The target is a GrpB family protein from Zarconia navalis.

Target sequence: MTRKVEVVPHNPAWREAFEAESLRIAEILGENVAAIHHIGSTSIPTIYAKPIIDVLVAAVDLARVDDRNSAMEALGYEAMGEYGIRDRRYFRKDNRAGSRTHHVHIFEKGSGQIDRHLTFRDYMRTHPEDAQQYSELKQKLAAKYPEDIEGYMDGKHGFIQEIDSKAAAWRKQSVQGRSRIE

Starting binder sequence: MADDFDFTPEEIERARELAELLVDPDVTEGLFEGVEDRPDNREMVRALAAGDLDALYETPLFQRIVDDQFYG

All structures and outcomes here are computed predictions, and none has been checked by experiment.

## Trial 1: L22H+V66L

L22H+V66L comes out ahead of the starting design in the prediction and becomes the current lead. In the binder's first helix, His22 keeps a backbone hydrogen bond to target Tyr83 but loses the one to Arg92. In the fifth helix, Leu66 rests against target Ile85, as valine did. The longer hydrophobic side chain may fit better there, but neither swap can be credited alone.

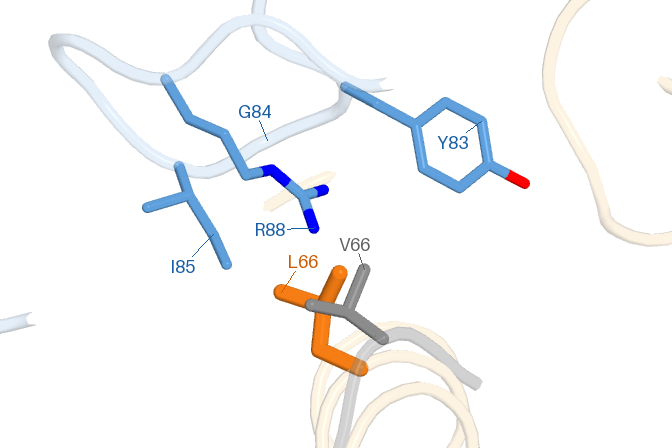
V66L, with the old side chain in gray, the new one in orange, and target Tyr83, Gly84, Ile85 and Arg88 in blue. These views use one predicted model apiece and draw its polar contacts as dashes; the discussion ignores those that don't recur across predictions.

## Trial 2: F62V+L66E

With F62V+L66E, the design ranks far lower than the current lead. Binder Phe62 and Leu66, both in the fifth helix, lie against target Tyr83 and Ile85 respectively; after the swaps, the binder cannot be placed reliably. Shrinking one hydrophobic side chain and charging the other probably undermines this patch.

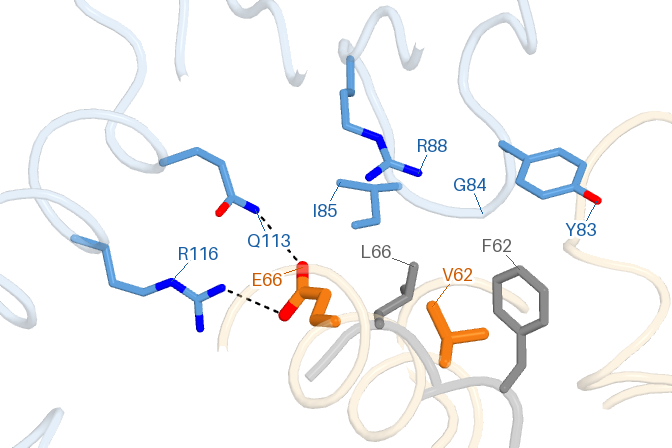
F62V+L66E near target Tyr83, Gly84, Ile85 and Arg88.

## Trial 3: T28V

T28V ranks about level with the current lead and is not kept. Neither threonine nor the similarly sized valine makes a lasting target contact from this second-helix position, which may explain the indifference.

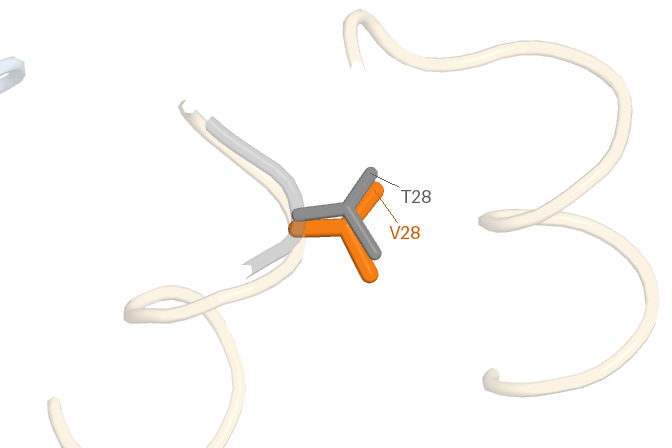
T28V, with no target residue close enough to be drawn.

## Trial 4: E29Q

E29Q is expected to give a stronger binder and is carried forward. Like the glutamate, Gln29 in the binder's second helix touches target Thr2 and Arg3 and hydrogen-bonds to the Arg3 backbone. It adds a hydrogen bond to the backbone of target Glu147, plausibly because an amide can donate one where a carboxylate cannot. Binder Asp24 also regains a salt bridge to target Arg92.

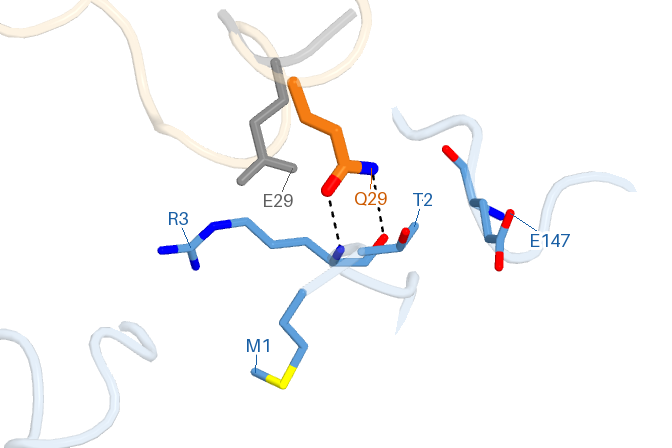
E29Q beside target Met1, Thr2, Arg3 and Glu147.

## Trial 5: D68S

D68S falls far behind the current lead in the prediction. Asp68, in the binder's fifth helix, forms salt bridges with target Lys50 and Lys156. Serine makes hydrogen bonds with target Met153 and Lys156 but has no charge to offer the lysines, which is the likely cost.

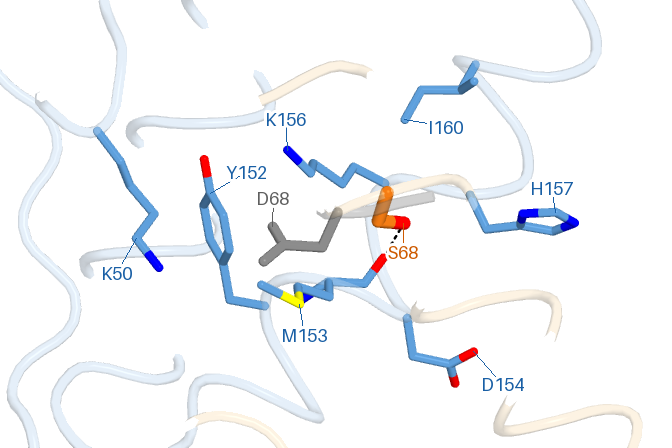
D68S among target Lys50, Met153 and Lys156.

## Trial 6: V27Y

V27Y ranks lower than the current lead. Val27, in the binder's second helix, touches target Ile149, and tyrosine reaches Met153 as well. However, neighboring binder residues Pro25 and Asp26 lose contacts, suggesting that the bulky ring shifts this helix.

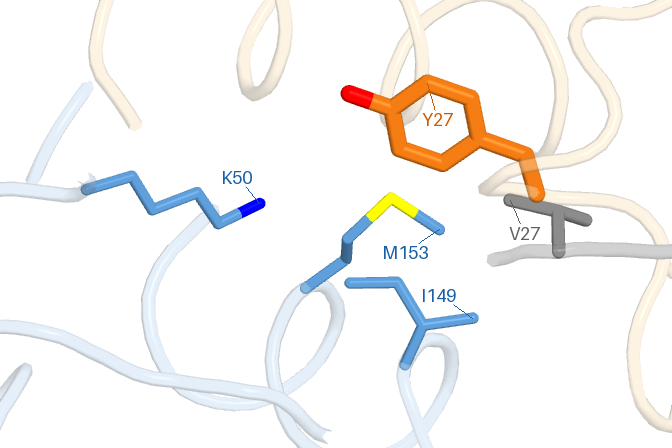
V27Y with target Lys50, Ile149 and Met153.

## Trial 7: L61F

The L61F design is expected to be a much weaker binder than the current lead. Leu61 in the binder's fifth helix leans on target Glu150, and phenylalanine extends the contact to Met153. Elsewhere, binder Gln29 loses its hydrogen bond to target Arg3. The rigid ring may be a poorer fit, even though it touches more residues.

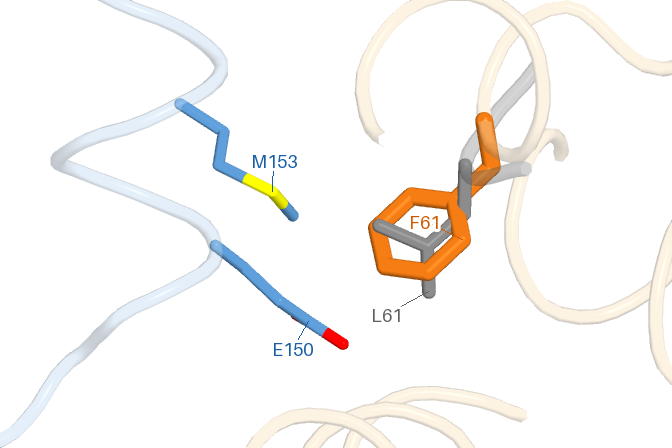
L61F next to target Glu150 and Met153.

## Trial 8: V27S+Q69E

V27S+Q69E ranks far below the current lead. Binder Ser27 only grazes target Ile149, where valine sat firmly. In the fifth helix, binder Gln69 hydrogen-bonds to target Arg88 and Tyr90 and nestles against Tyr90, His103 and His105; glutamate keeps only a backbone hydrogen bond to His103. This site may prefer a neutral amide despite the nearby arginine, though either swap could account for the drop.

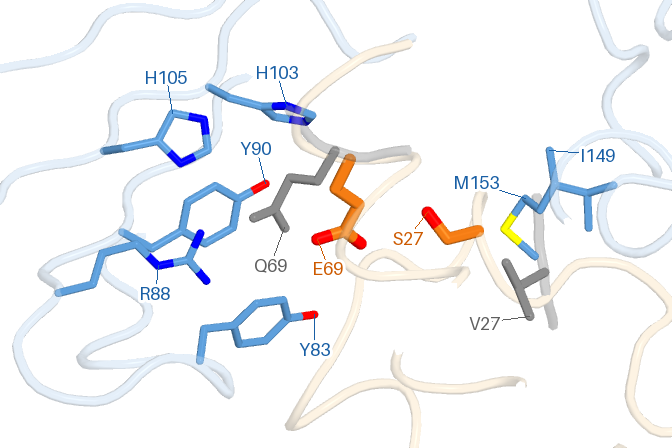
V27S+Q69E with target Arg88, Tyr90, His103, His105, Ile149 and Met153.

## Trial 9: Y71R+G72Q

In the prediction, Y71R+G72Q comes out far behind the current lead. Tyr71 ends the binder's fifth helix, its ring set against target His117, Phe120 and Ile160. Arginine gains a salt bridge to target Asp164 but brings its positive charge close to Arg116. At the binder's terminus, Gln72 adds contacts with target Lys50 and Ile52 while losing glycine's backbone hydrogen bond to Lys156. Charge repulsion, loss of the ring and terminal crowding could each contribute.

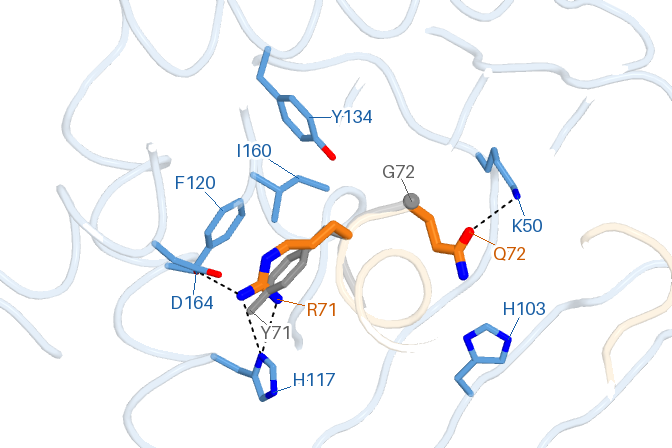
Y71R+G72Q among target Lys50, His117, Phe120, Ile160 and Asp164.

## Trial 10: Y71L

Y71L is expected to bind much more weakly than the current lead. Binder Leu71 preserves the backbone hydrogen bonds to target Ser41 and Tyr134 and still touches His117, Phe120 and Ile160, but the side-chain hydrogen bond to His117 is gone. Hydrophobic bulk alone seems insufficient: tyrosine also supplies a flat ring and a polar tip.

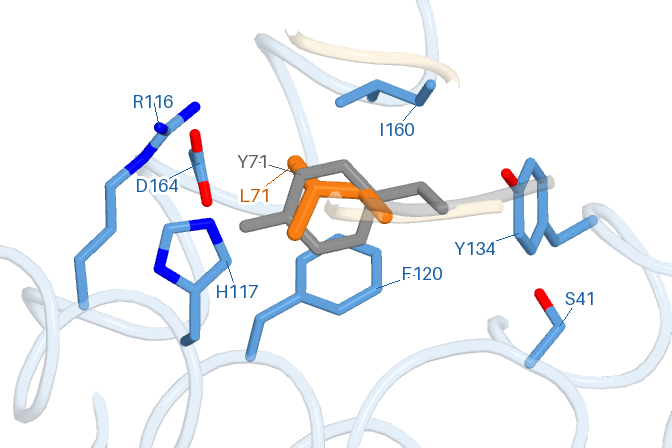
Y71L surrounded by target Ser41, His117, Phe120, Tyr134 and Ile160.

## Trial 11: F62L

F62L leaves the design ranked far lower than the current lead. Binder Phe62 lies against target Tyr83, whereas leucine merely brushes Gly84. This single swap shows that the position matters in its own right, probably through contact between the two aromatic rings.

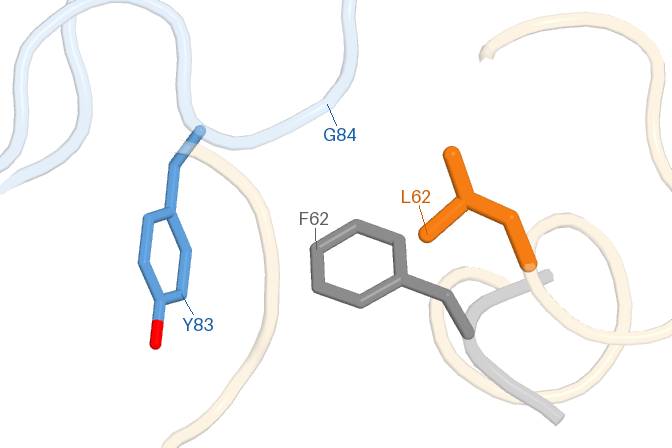
F62L beside target Tyr83 and Gly84.

## Trial 12: D67E

D67E comes out ahead in the prediction and joins the current lead. Glu67, in the binder's fifth helix, keeps aspartate's hydrogen bond to target His157 and also settles against His157 and Ile160. The extra methylene appears to add reach while preserving the charge. Nearby, binder Tyr71 loses its hydrogen bond to target His117, and in this design bonds to Arg116 and Asp164.

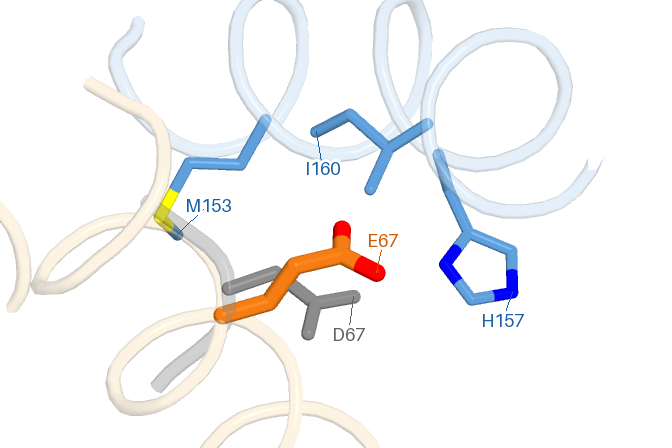
D67E with target Met153, His157 and Ile160.

## Trial 13: L66R

A much weaker binder than the current lead is expected from L66R. Binder Arg66 retains leucine's contacts with target Gly84 and Ile85 and adds a hydrogen bond to the Gly84 backbone, while binder Asp24 loses its salt bridge to target Arg92. The new bond may not repay the cost of placing a charge against a hydrophobic surface.

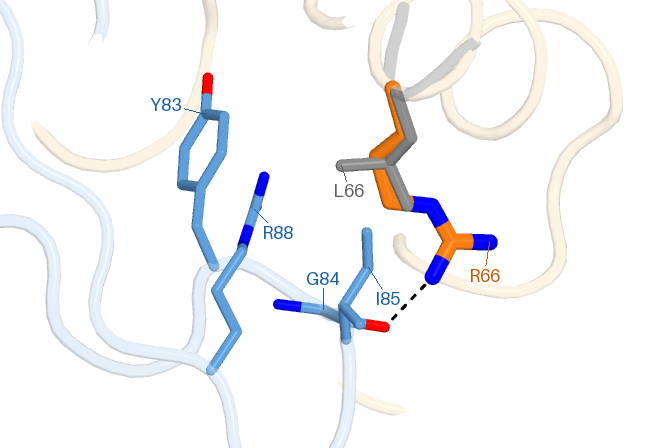
L66R near target Tyr83, Gly84, Ile85 and Arg88.

## Trial 14: D26R+Y71S

D26R+Y71S ranks far lower than the current lead. Asp26, in the binder's second helix, forms a salt bridge with target Arg3, and binder Tyr71 fills the site around target Phe120. With both replaced, no reliable binding arrangement emerges. The reversed charge may repel Arg3 and serine may leave a cavity, but their effects cannot be separated.

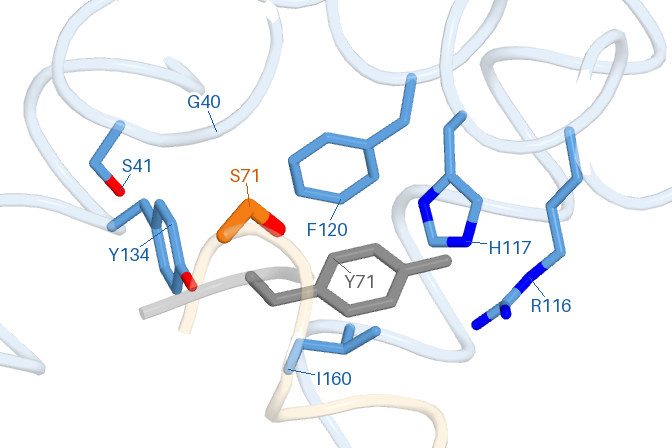
Y71S among target Arg116, His117, Phe120, Tyr134 and Ile160.

## Trial 15: L61M

L61M lands far behind the current lead in the prediction. Binder Met61 touches target Glu150 just as leucine does. Elsewhere, binder Pro25 loses contact with target Arg3, and binder Gln29 its hydrogen bond to target Glu147. These changes do not readily explain so large a drop.

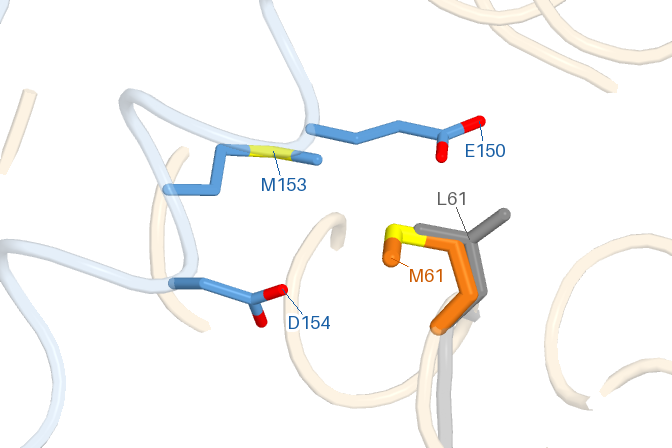
L61M next to target Glu150, Met153 and Asp154.

## The final design and what the target favors

The best design carries L22H+E29Q+V66L+D67E. It ranks far higher than the start, and its interface is predicted with confidence.

Final binder sequence: MADDFDFTPEEIERARELAELHVDPDVTQGLFEGVEDRPDNREMVRALAAGDLDALYETPLFQRILEDQFYG

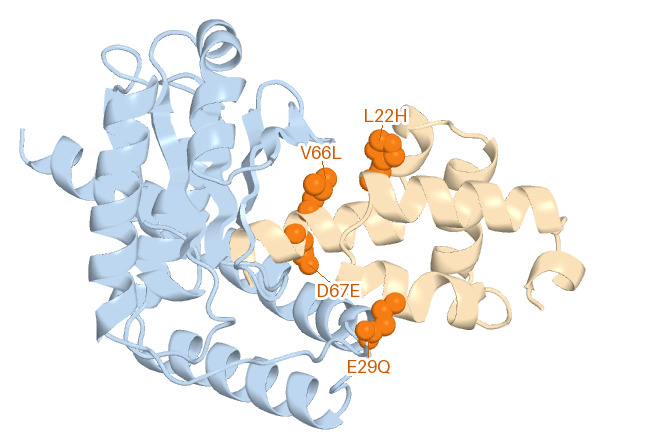
The whole final complex, with the target in pale blue, the binder in pale orange, and side chains that differ from the start as orange spheres.

The predictions favor an interface carried mainly by the binder's fifth helix. They prefer phenylalanine at 62 against target Tyr83, leucine at 61 against target Glu150, and leucine at 66 against target Ile85. Tyrosine at 71 offers both a ring and a hydroxyl to the site lined by target Arg116, His117, Phe120 and Ile160. Binder Phe70 also sits in the interface but is never varied.

Among the binder's polar positions, the predictions favor aspartate at 68 for target Lys50 and Lys156, glutamate at 67 for target His157, and glutamine at 29 for the target backbone. Binder Gln69 and Asp26 look worth keeping too, though that evidence comes from paired swaps.

The predictions argue against a charge at binder position 66, a bulky ring at 27 or 61, methionine at 61, removing the charge at 68, and giving up the aromatic side chain at 62 or 71.